# Side-chain replacements in a minibinder against a Burkholderiaceae cell wall hydrolase

Target, a Burkholderiaceae cell wall hydrolase (possibly one domain of it): MFLGTALICLAANIFFEARGEVIPGQYAVALVTMNRAGGDPKDVCREVLKPKQFSWTSLYVQRHQGTYSVKQQYVMKDEESWARAKAIARVVLTGKFPDITNGSTYYHTRAVHPSWSKSYTYRKTIGNHRFFADLNQS

Starting minibinder, 78 residues: DILAEIEALRGLDSKTIVKKVKSIAKRIPKELKKEKKEGKSKEEIGVKKFIYIVGLKELVSDPEYKKEIEKILKKVLQ

Co-folded model of the target and the binder:
């Protein structure tokens, strides 16, 4: 499956980062992705595929001559979660959403305390994730 | 899984979509009521409700079918 559209890139990021989260948590991860893309669907794939941003990409993304793909078997082993991720991605891409993360661009699980979280502004906890904004990047 | 069912309707004809929306929409209040009893927050329930409403409305692009879906949702989700 090619990572050539905002829909597929966003859905893949939801699936690999958050498929085990409650629906508001999956929605929140999608909002963080959009916030990193500056709200512009044209930048979504670039942000998802940016090196060292989302660890699943080093494991599952294949690059060939400027194209990026994920083997379909990695999402089809959990077809229901993949369908849900696509449905959430479609909602987010309408732009008709409340940003419940309040402009967050970072998150981590509640189980960890990364050093970078001290440098950013805490916004909200949703499900198992804590969400943060970087107010110094303007 | 309501969101997976919504995604599965993608690409069907609009009349079939509207019929299935009637069935799905009736289940949404029951799910949200159950989650309220389970202690889910008002915000979490509201976000799910919003996602379901937008997801159902965006199944069709034809304005007449979209209005029909909106009418169904207003009746069921007041």
């Amino acid at each position: 499956m090619f990572l050539g559209t905002a829909l597929i890139c966003l859905a893949a990021n939801i699936f690999f980062e958050a498929r085990g989260e409650v629906i508001p948590g999956q929605y929140a991860v999608a909002l963080v992705t959009m916030n990193r893309a500056g709200g512009d669907p044209k930048d979504v794939c670039r942000e998802v595929l940016k090196p060292k941003q989302f660890s699943w990409t080093s494991l599952y993304v294949q690059r060939h001559q400027g194209t990026y793909s994920v083997k379909q078997q990695y999402v089809m082993k959990d077809e229901e979660s993949w369908a849900r991720a696509k449905a959430i991605a479609r909602v987010v891409l309408t732009g008709k959403f409340p940003d419940i993360t309040n402009g967050s661009t970072y998150y981590h699980t509640r189980a960890v305390h990364p050093s970078w979280s001290k440098s950013y502004t805490y916004r909200k906890t949703i499900g198992n994730h804590r969400f943060f904004a970087d107010l110094n990047q303007s | 899984d309501i969101l997976a069912e919504i995604e599965a309707l993608r690409g069907l004809d609009s009349k079939t979509i509207v019929k299935k929306v009637k069935s799905i929409a009736k289940r949404i209040p029951k799910e949200l009521k159950k989650e309220k009893k389970e202690g889910k927050s008002k915000e979490e329930i509201g976000v799910k409700k919003f996602i379901y409403i937008v997801g159902l409305k965006e199944l069709v692009s034809d304005p007449e079918y979209k209005k029909e879906i909106e009418k169904i949702l207003k009746k069921v989700l007041q």

The site on the target is mostly helical. It has a largely nonpolar surface formed by I23, P24, Y27, A87, I88 and V91, extended by loop residues F97, P98 and I100. Its charged residues are mainly basic (R84, K86, R90, K96 and strand residue K124), with E80 the exception. Binder helix 1 lies chiefly against the target helix that runs through E80 and R90, while binder helix 3 reaches from target K124 and P24 to T94 and K96.

All structures and binding effects are computed, not measured, and may be mistaken. Each variant is made from and compared with the template, the best design at that point.

## Helix 3 and the target lysines

The E58R change is predicted to hurt binding severely. In the template, binder E58 rests against target T94 and forms a salt bridge with K96, whereas the arginine variant cannot be placed reliably. Reversing the charge probably turns an attraction into a repulsion on this basic surface.

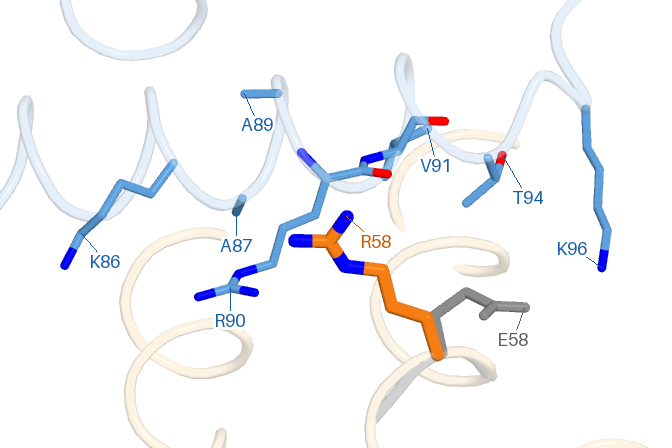
E58R laid onto the template pose near target R90, T94 and K96, with the old side chain gray, the new one orange and target residues blue. Only one of the repeated predictions is pictured each time, with dashes for its possible hydrogen bonds; a bond that most other predictions lack is treated as absent in the text.

For F50V with G55F, predicted affinity is down. Binder F50 originally lies against target K96 and F97, and G55 only grazes target V91. The variant docks differently, with V50 on target I23 and P24 and F55 on target P98. Either the loss of one aromatic ring or the addition of another could displace the helix.

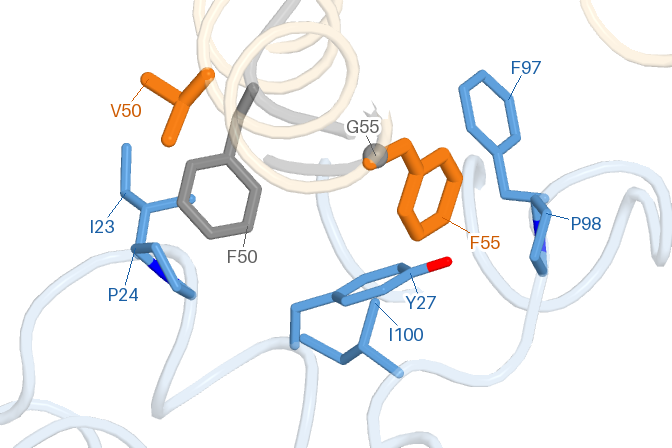
F50V and G55F, with the old binder laid onto the new pose, near target I23, P24, F97 and P98.

Modelling E43Q suggests much poorer binding to the target. Binder E43 pairs with target K124, and with glutamine no dependable binding arrangement emerges. Because glutamine is nearly the same size as glutamate, the missing negative charge is the likely cause.

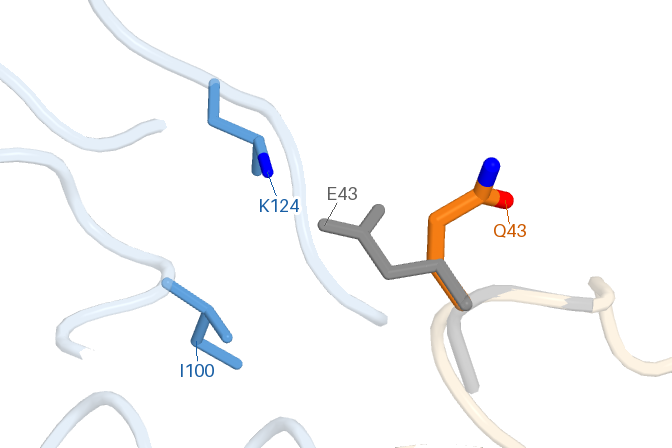
E43Q laid onto the template pose, beside target I100 and K124.

After V47A and F50E, the binder is expected to hold the target far more loosely than the template does. Binder V47 sits against target P24, Y27 and I100, but alanine merely brushes P24 and F97. Binder E50 retains contact with target F97 and loses K96. Both replacements remove nonpolar surface, which plausibly explains the loss, although their shares cannot be separated.

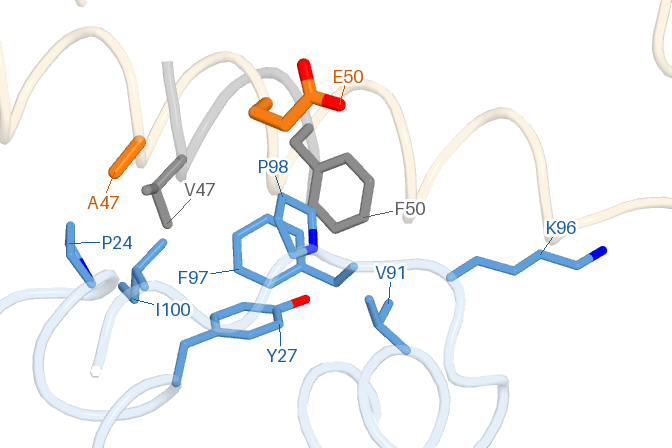
V47A and F50E among target P24, Y27, K96, F97 and I100.

If E43D is engineered into this binder, it is predicted to be a looser partner. Aspartate keeps the charge but is one methylene shorter, and the salt bridge to target K124 gives way to no persistent contact. The penalty is smaller than for glutamine, suggesting that both charge and reach matter.

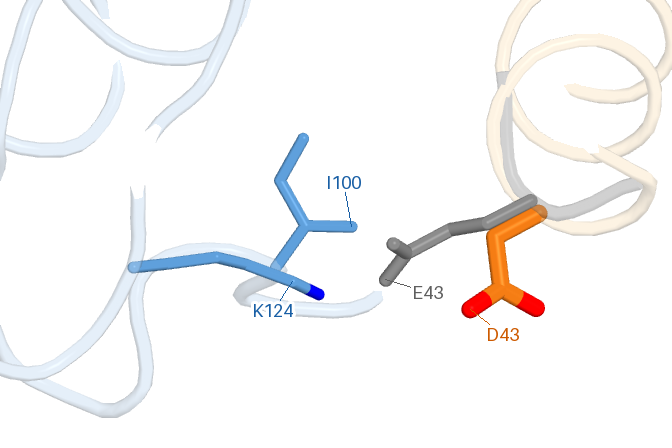
E43D beside target I100 and K124.

Once E43Y and F50Q are in the sequence, computed affinity is much lower. The binder adopts another pose: residue 43 leaves target K124 for E80 and A83, and residue 50 leaves target K96 and F97 for I23. Losing the acid fits the earlier results at position 43, but the polar replacement of F50 may also contribute.

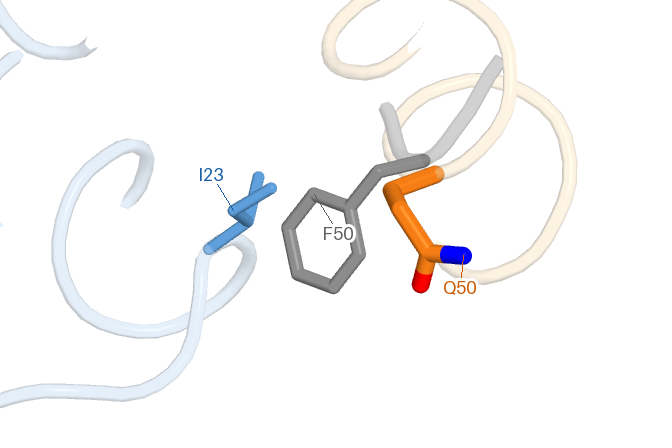
F50Q near target I23, with the old binder laid onto the new pose.

## Helix 3 against target V91 and P24

The V54I change is predicted to be neutral for binding. Valine and isoleucine both lie against target V91, and the extra carbon finds no new partner. Either branched, nonpolar side chain appears to suit this spot, and the template keeps valine.

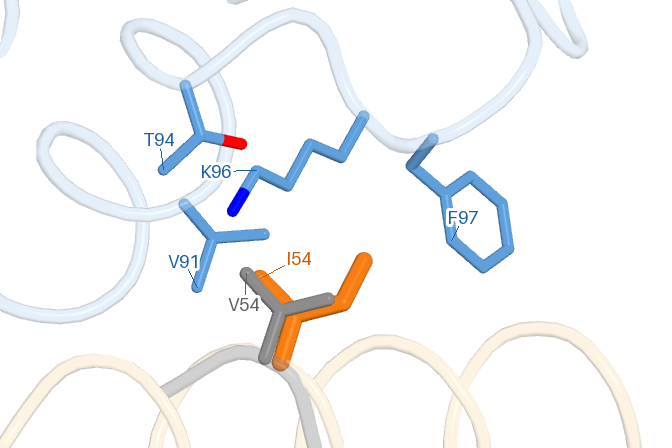
V54I with target V91, T94, K96 and F97.

For E44D, predicted affinity is up. Binder residue 44 touches target P24 both before and after, so the contacts do not explain the gain. A shorter acid may give up less freedom of movement on binding, but this is conjecture. D44 is carried forward in the new template.

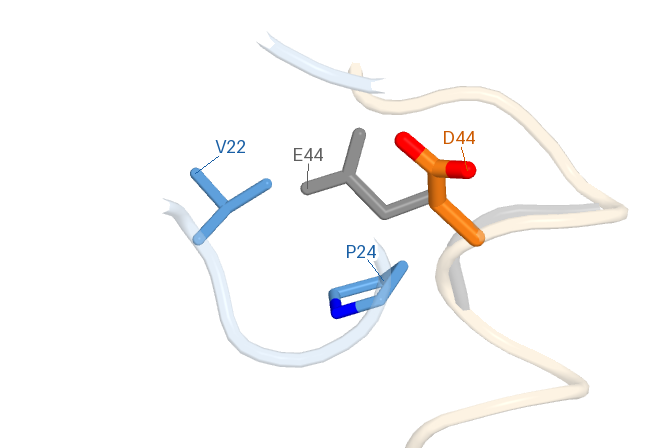
E44D beside target V22 and P24.

## The two contact helices

Modelling L3Y with E43Q suggests much poorer binding. In helix 1, binder L3 fits among target I23, R84, A87 and I88, whereas tyrosine meets A83, R84 and A87 and leaves both isoleucines. Binder Q43 rests on target P24, and the bridge to K124 is gone.

Elsewhere, binder I51 gains target A87 and I88, but binder D1 loses its salt bridge to target R84, E7 loses target A83, and V47 loses target I100. E43Q alone is already very unfavorable in the starting design, so the cost of the tyrosine is uncertain.

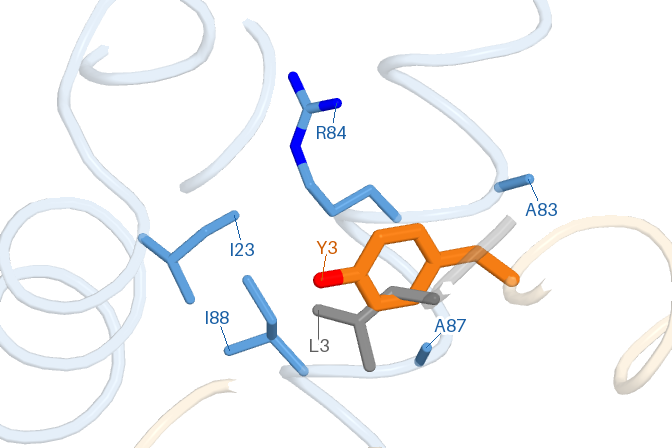
L3Y among target I23, A83, R84, A87 and I88.

After E7H and E58D, the modelled hold on the target is far looser than the template's. Binder E7 lies along target A83, K86 and R90 and pairs with R90, while E58 touches target T94 and pairs with K96. The variant sits differently, with H7 on target K96 and D58 on target I100. Losing a salt bridge from each helix may leave the original orientation poorly supported.

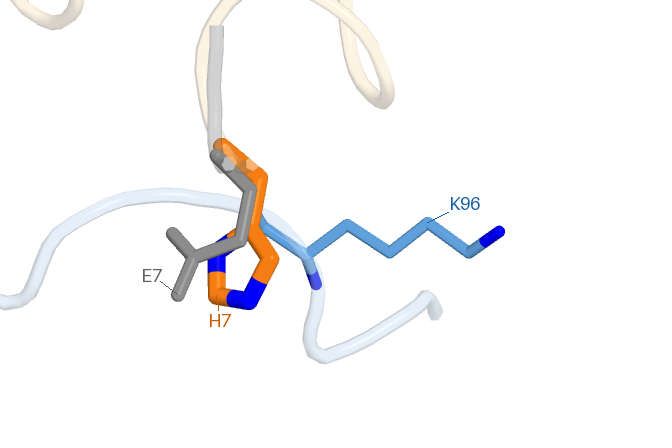
E7H near target K96, with the old binder laid onto the new pose.

If A4D and E43R are introduced, the target is expected to find the binder a much looser partner. Binder A4 normally touches target E80 and E43 pairs with target K124, but the variant has no well-defined placement. In the template pose, each replacement would bring like charges together, so either could be responsible.

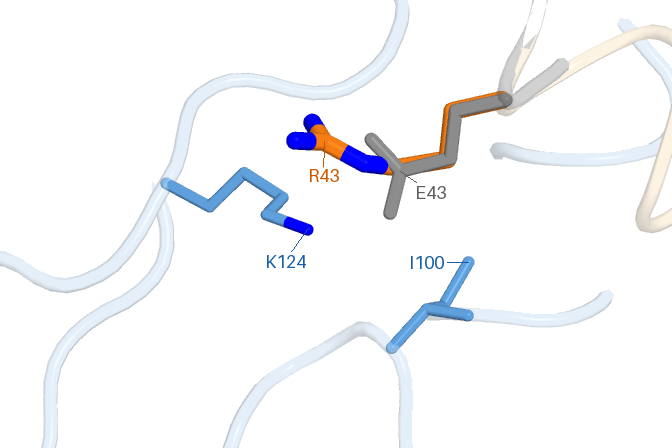
E43R laid onto the template pose, beside target I100 and K124.

Once A4V and V47T are in the sequence, predicted affinity is higher. Binder V4 keeps the contact with target E80 using a larger side chain. Binder T47, similar in shape to valine but bearing a hydroxyl, stays on target P24 and Y27 and lets go of I100.

Binder D1 also ceases to sit against target E80, which may relieve repulsion between the two acids. Neither replacement is tested alone, so the gain belongs to the pair. Both join D44 in the template.

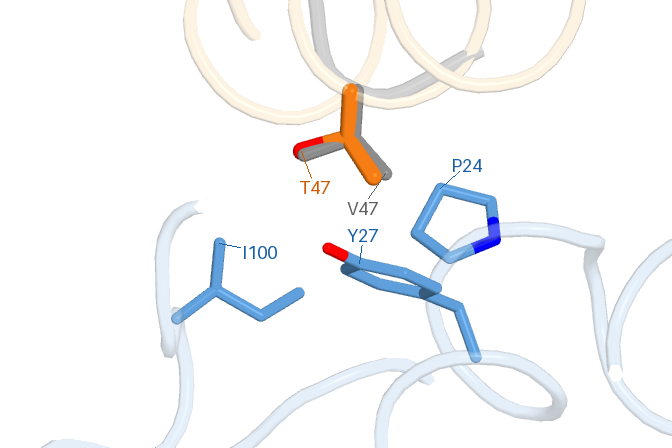
V47T with target P24, Y27 and I100.

## Along the target helix from K86 to V91

The E7M change is predicted to hurt binding greatly. In the current template, binder E7 contacts target A83 and K86 and forms salt bridges with both K86 and R90. With methionine, the binder's position on the target is uncertain. A long but uncharged side chain apparently cannot stand in for an acid between these basic residues.

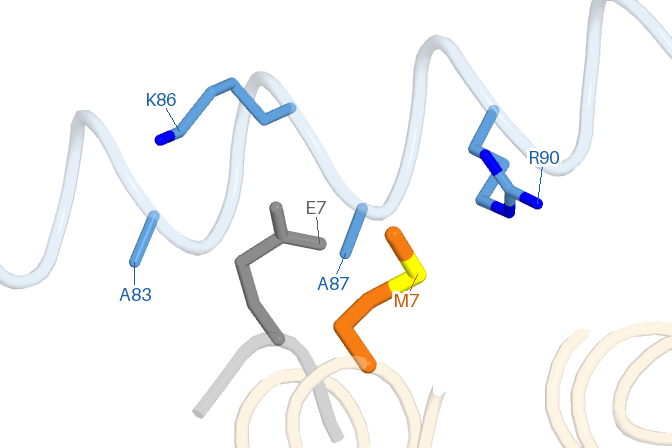
E7M with target A83, K86, A87 and R90.

For G55A, predicted affinity is flat. Like glycine, alanine makes only glancing contact with target V91. There seems to be room for a methyl group but little to gain from it, and the template retains glycine.

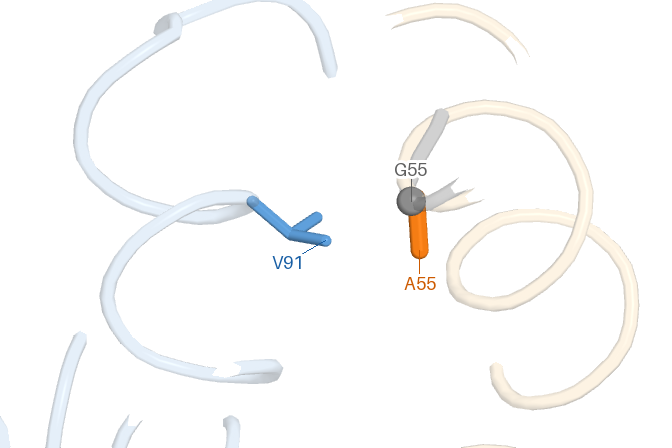
G55A beside target V91.

Modelling G55K suggests far poorer binding. Where binder G55 skims target V91, lysine yields no trustworthy complex. Its bulk may crowd the interface, and its charge may be unwelcome near target K86 and R90. A size limit would also fit the tolerated alanine and the unfavorable variant containing F55.

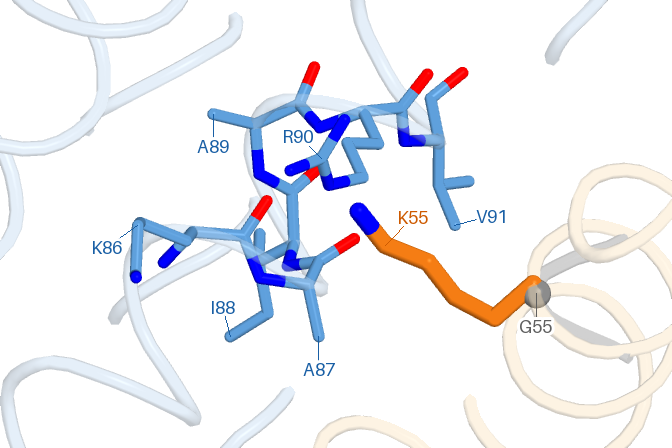
G55K laid onto the template pose, near target K86, A87, R90 and V91.

After I51V, the binder is expected to hold on about as tightly as the template does. Binder I51 touches target Y27 and V91, while valine touches I23 and Y27. Binder F50 also gains target Y27, and binder Y52 gains target I23. This redistributed packing may offset the smaller side chain, and I51 stays in the template.

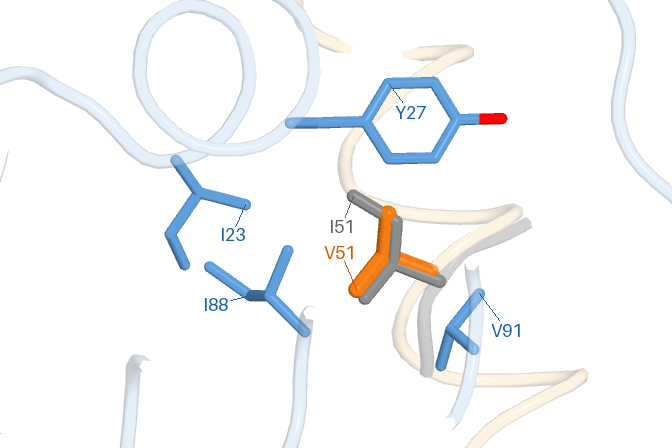
I51V among target I23, Y27, I88 and V91.

If R10Q is built into the binder, its predicted strength as a partner is essentially unchanged. Binder R10, in a loop, lies against target R90 despite their like charges. Glutamine keeps that contact without the repulsion, but binder I51 loses target V91. The two effects may cancel, and the replacement is not kept.

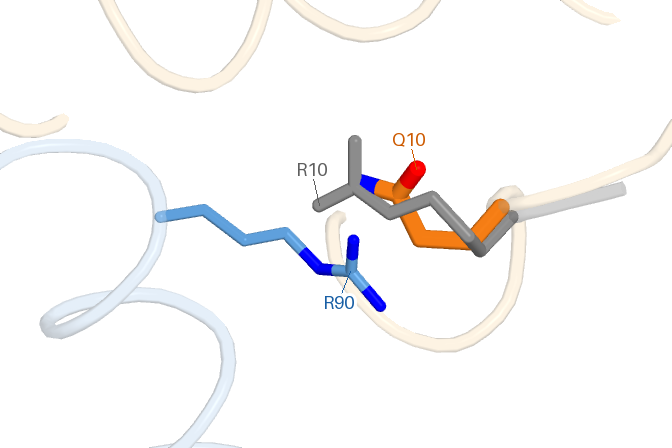
R10Q beside target R90.

Once E7G is in the sequence, computed affinity is much lower. The salt bridges to target K86 and R90 disappear and the binder shifts, leaving G7 just within reach of target K96 and taking V4 off target E80. Glycine may also destabilize helix 1, but the lost charge is the explanation it shares with methionine.

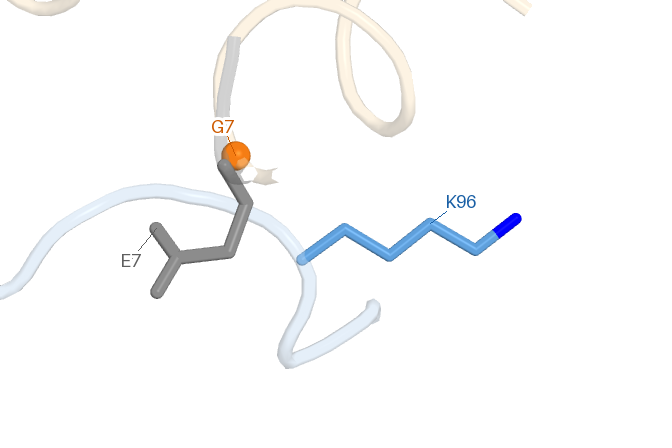
E7G near target K96, with the old binder laid onto the new pose.

## The target loop at F97

The F50L change is predicted to leave binding about the same. In this template, binder F50 rests on target F97 and P98. Leucine keeps only F97, and binder I51 loses target V91. A sizeable nonpolar side chain therefore seems sufficient without an aromatic ring, though the template keeps phenylalanine.

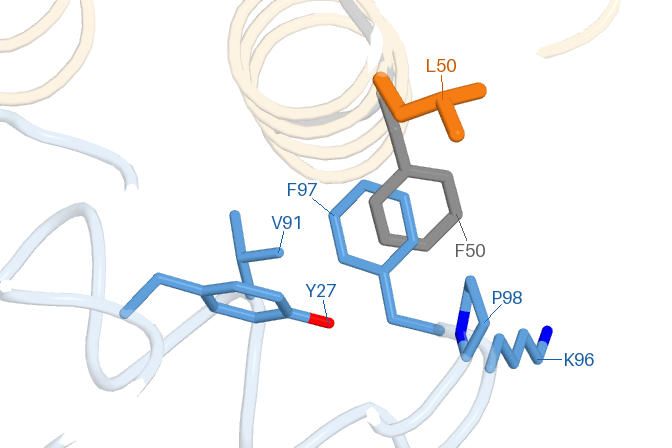
F50L with target Y27, V91, F97 and P98.

## The interface as a whole

The best design carries A4V, E44D and V47T. It is predicted to bind better than the starting design, and its interface is modelled with confidence.

Final sequence: DILVEIEALRGLDSKTIVKKVKSIAKRIPKELKKEKKEGKSKEDIGTKKFIYIVGLKELVSDPEYKKEIEKILKKVLQ

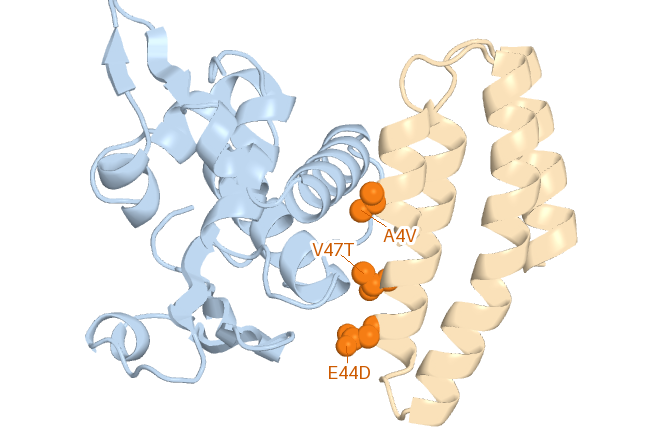
The final complex, with the target pale blue, the binder pale orange and the side chains that differ from the start as orange spheres.

The predictions favor a nonpolar contact face flanked by acids that meet the target's basic residues. Glutamate is preferred at binder position 7, opposite target K86 and R90, and at position 43, where even aspartate appears too short for target K124. Binder D1 pairs with target R84, although it is never varied. Glutamate is also favored over arginine at binder position 58, though in the final model it touches target T94 without the initial bridge to K96.

Packing comes from binder L3 on target I23, A87 and I88, K48 on target I23 and P24, F50 on target F97 and P98, I51 on target Y27 and V91, and V54 on target V91. Conservative nonpolar replacements at 50, 51 and 54 are tolerated without predicted gain. The models prefer aspartate at 44 against target P24, and valine at 4 together with threonine at 47.

The predictions argue against neutralizing binder E7 or E43, placing a positive charge at 58, or putting lysine at 55, where glycine or alanine fits. They also disfavor stripping nonpolar surface from binder positions 47 and 50 together.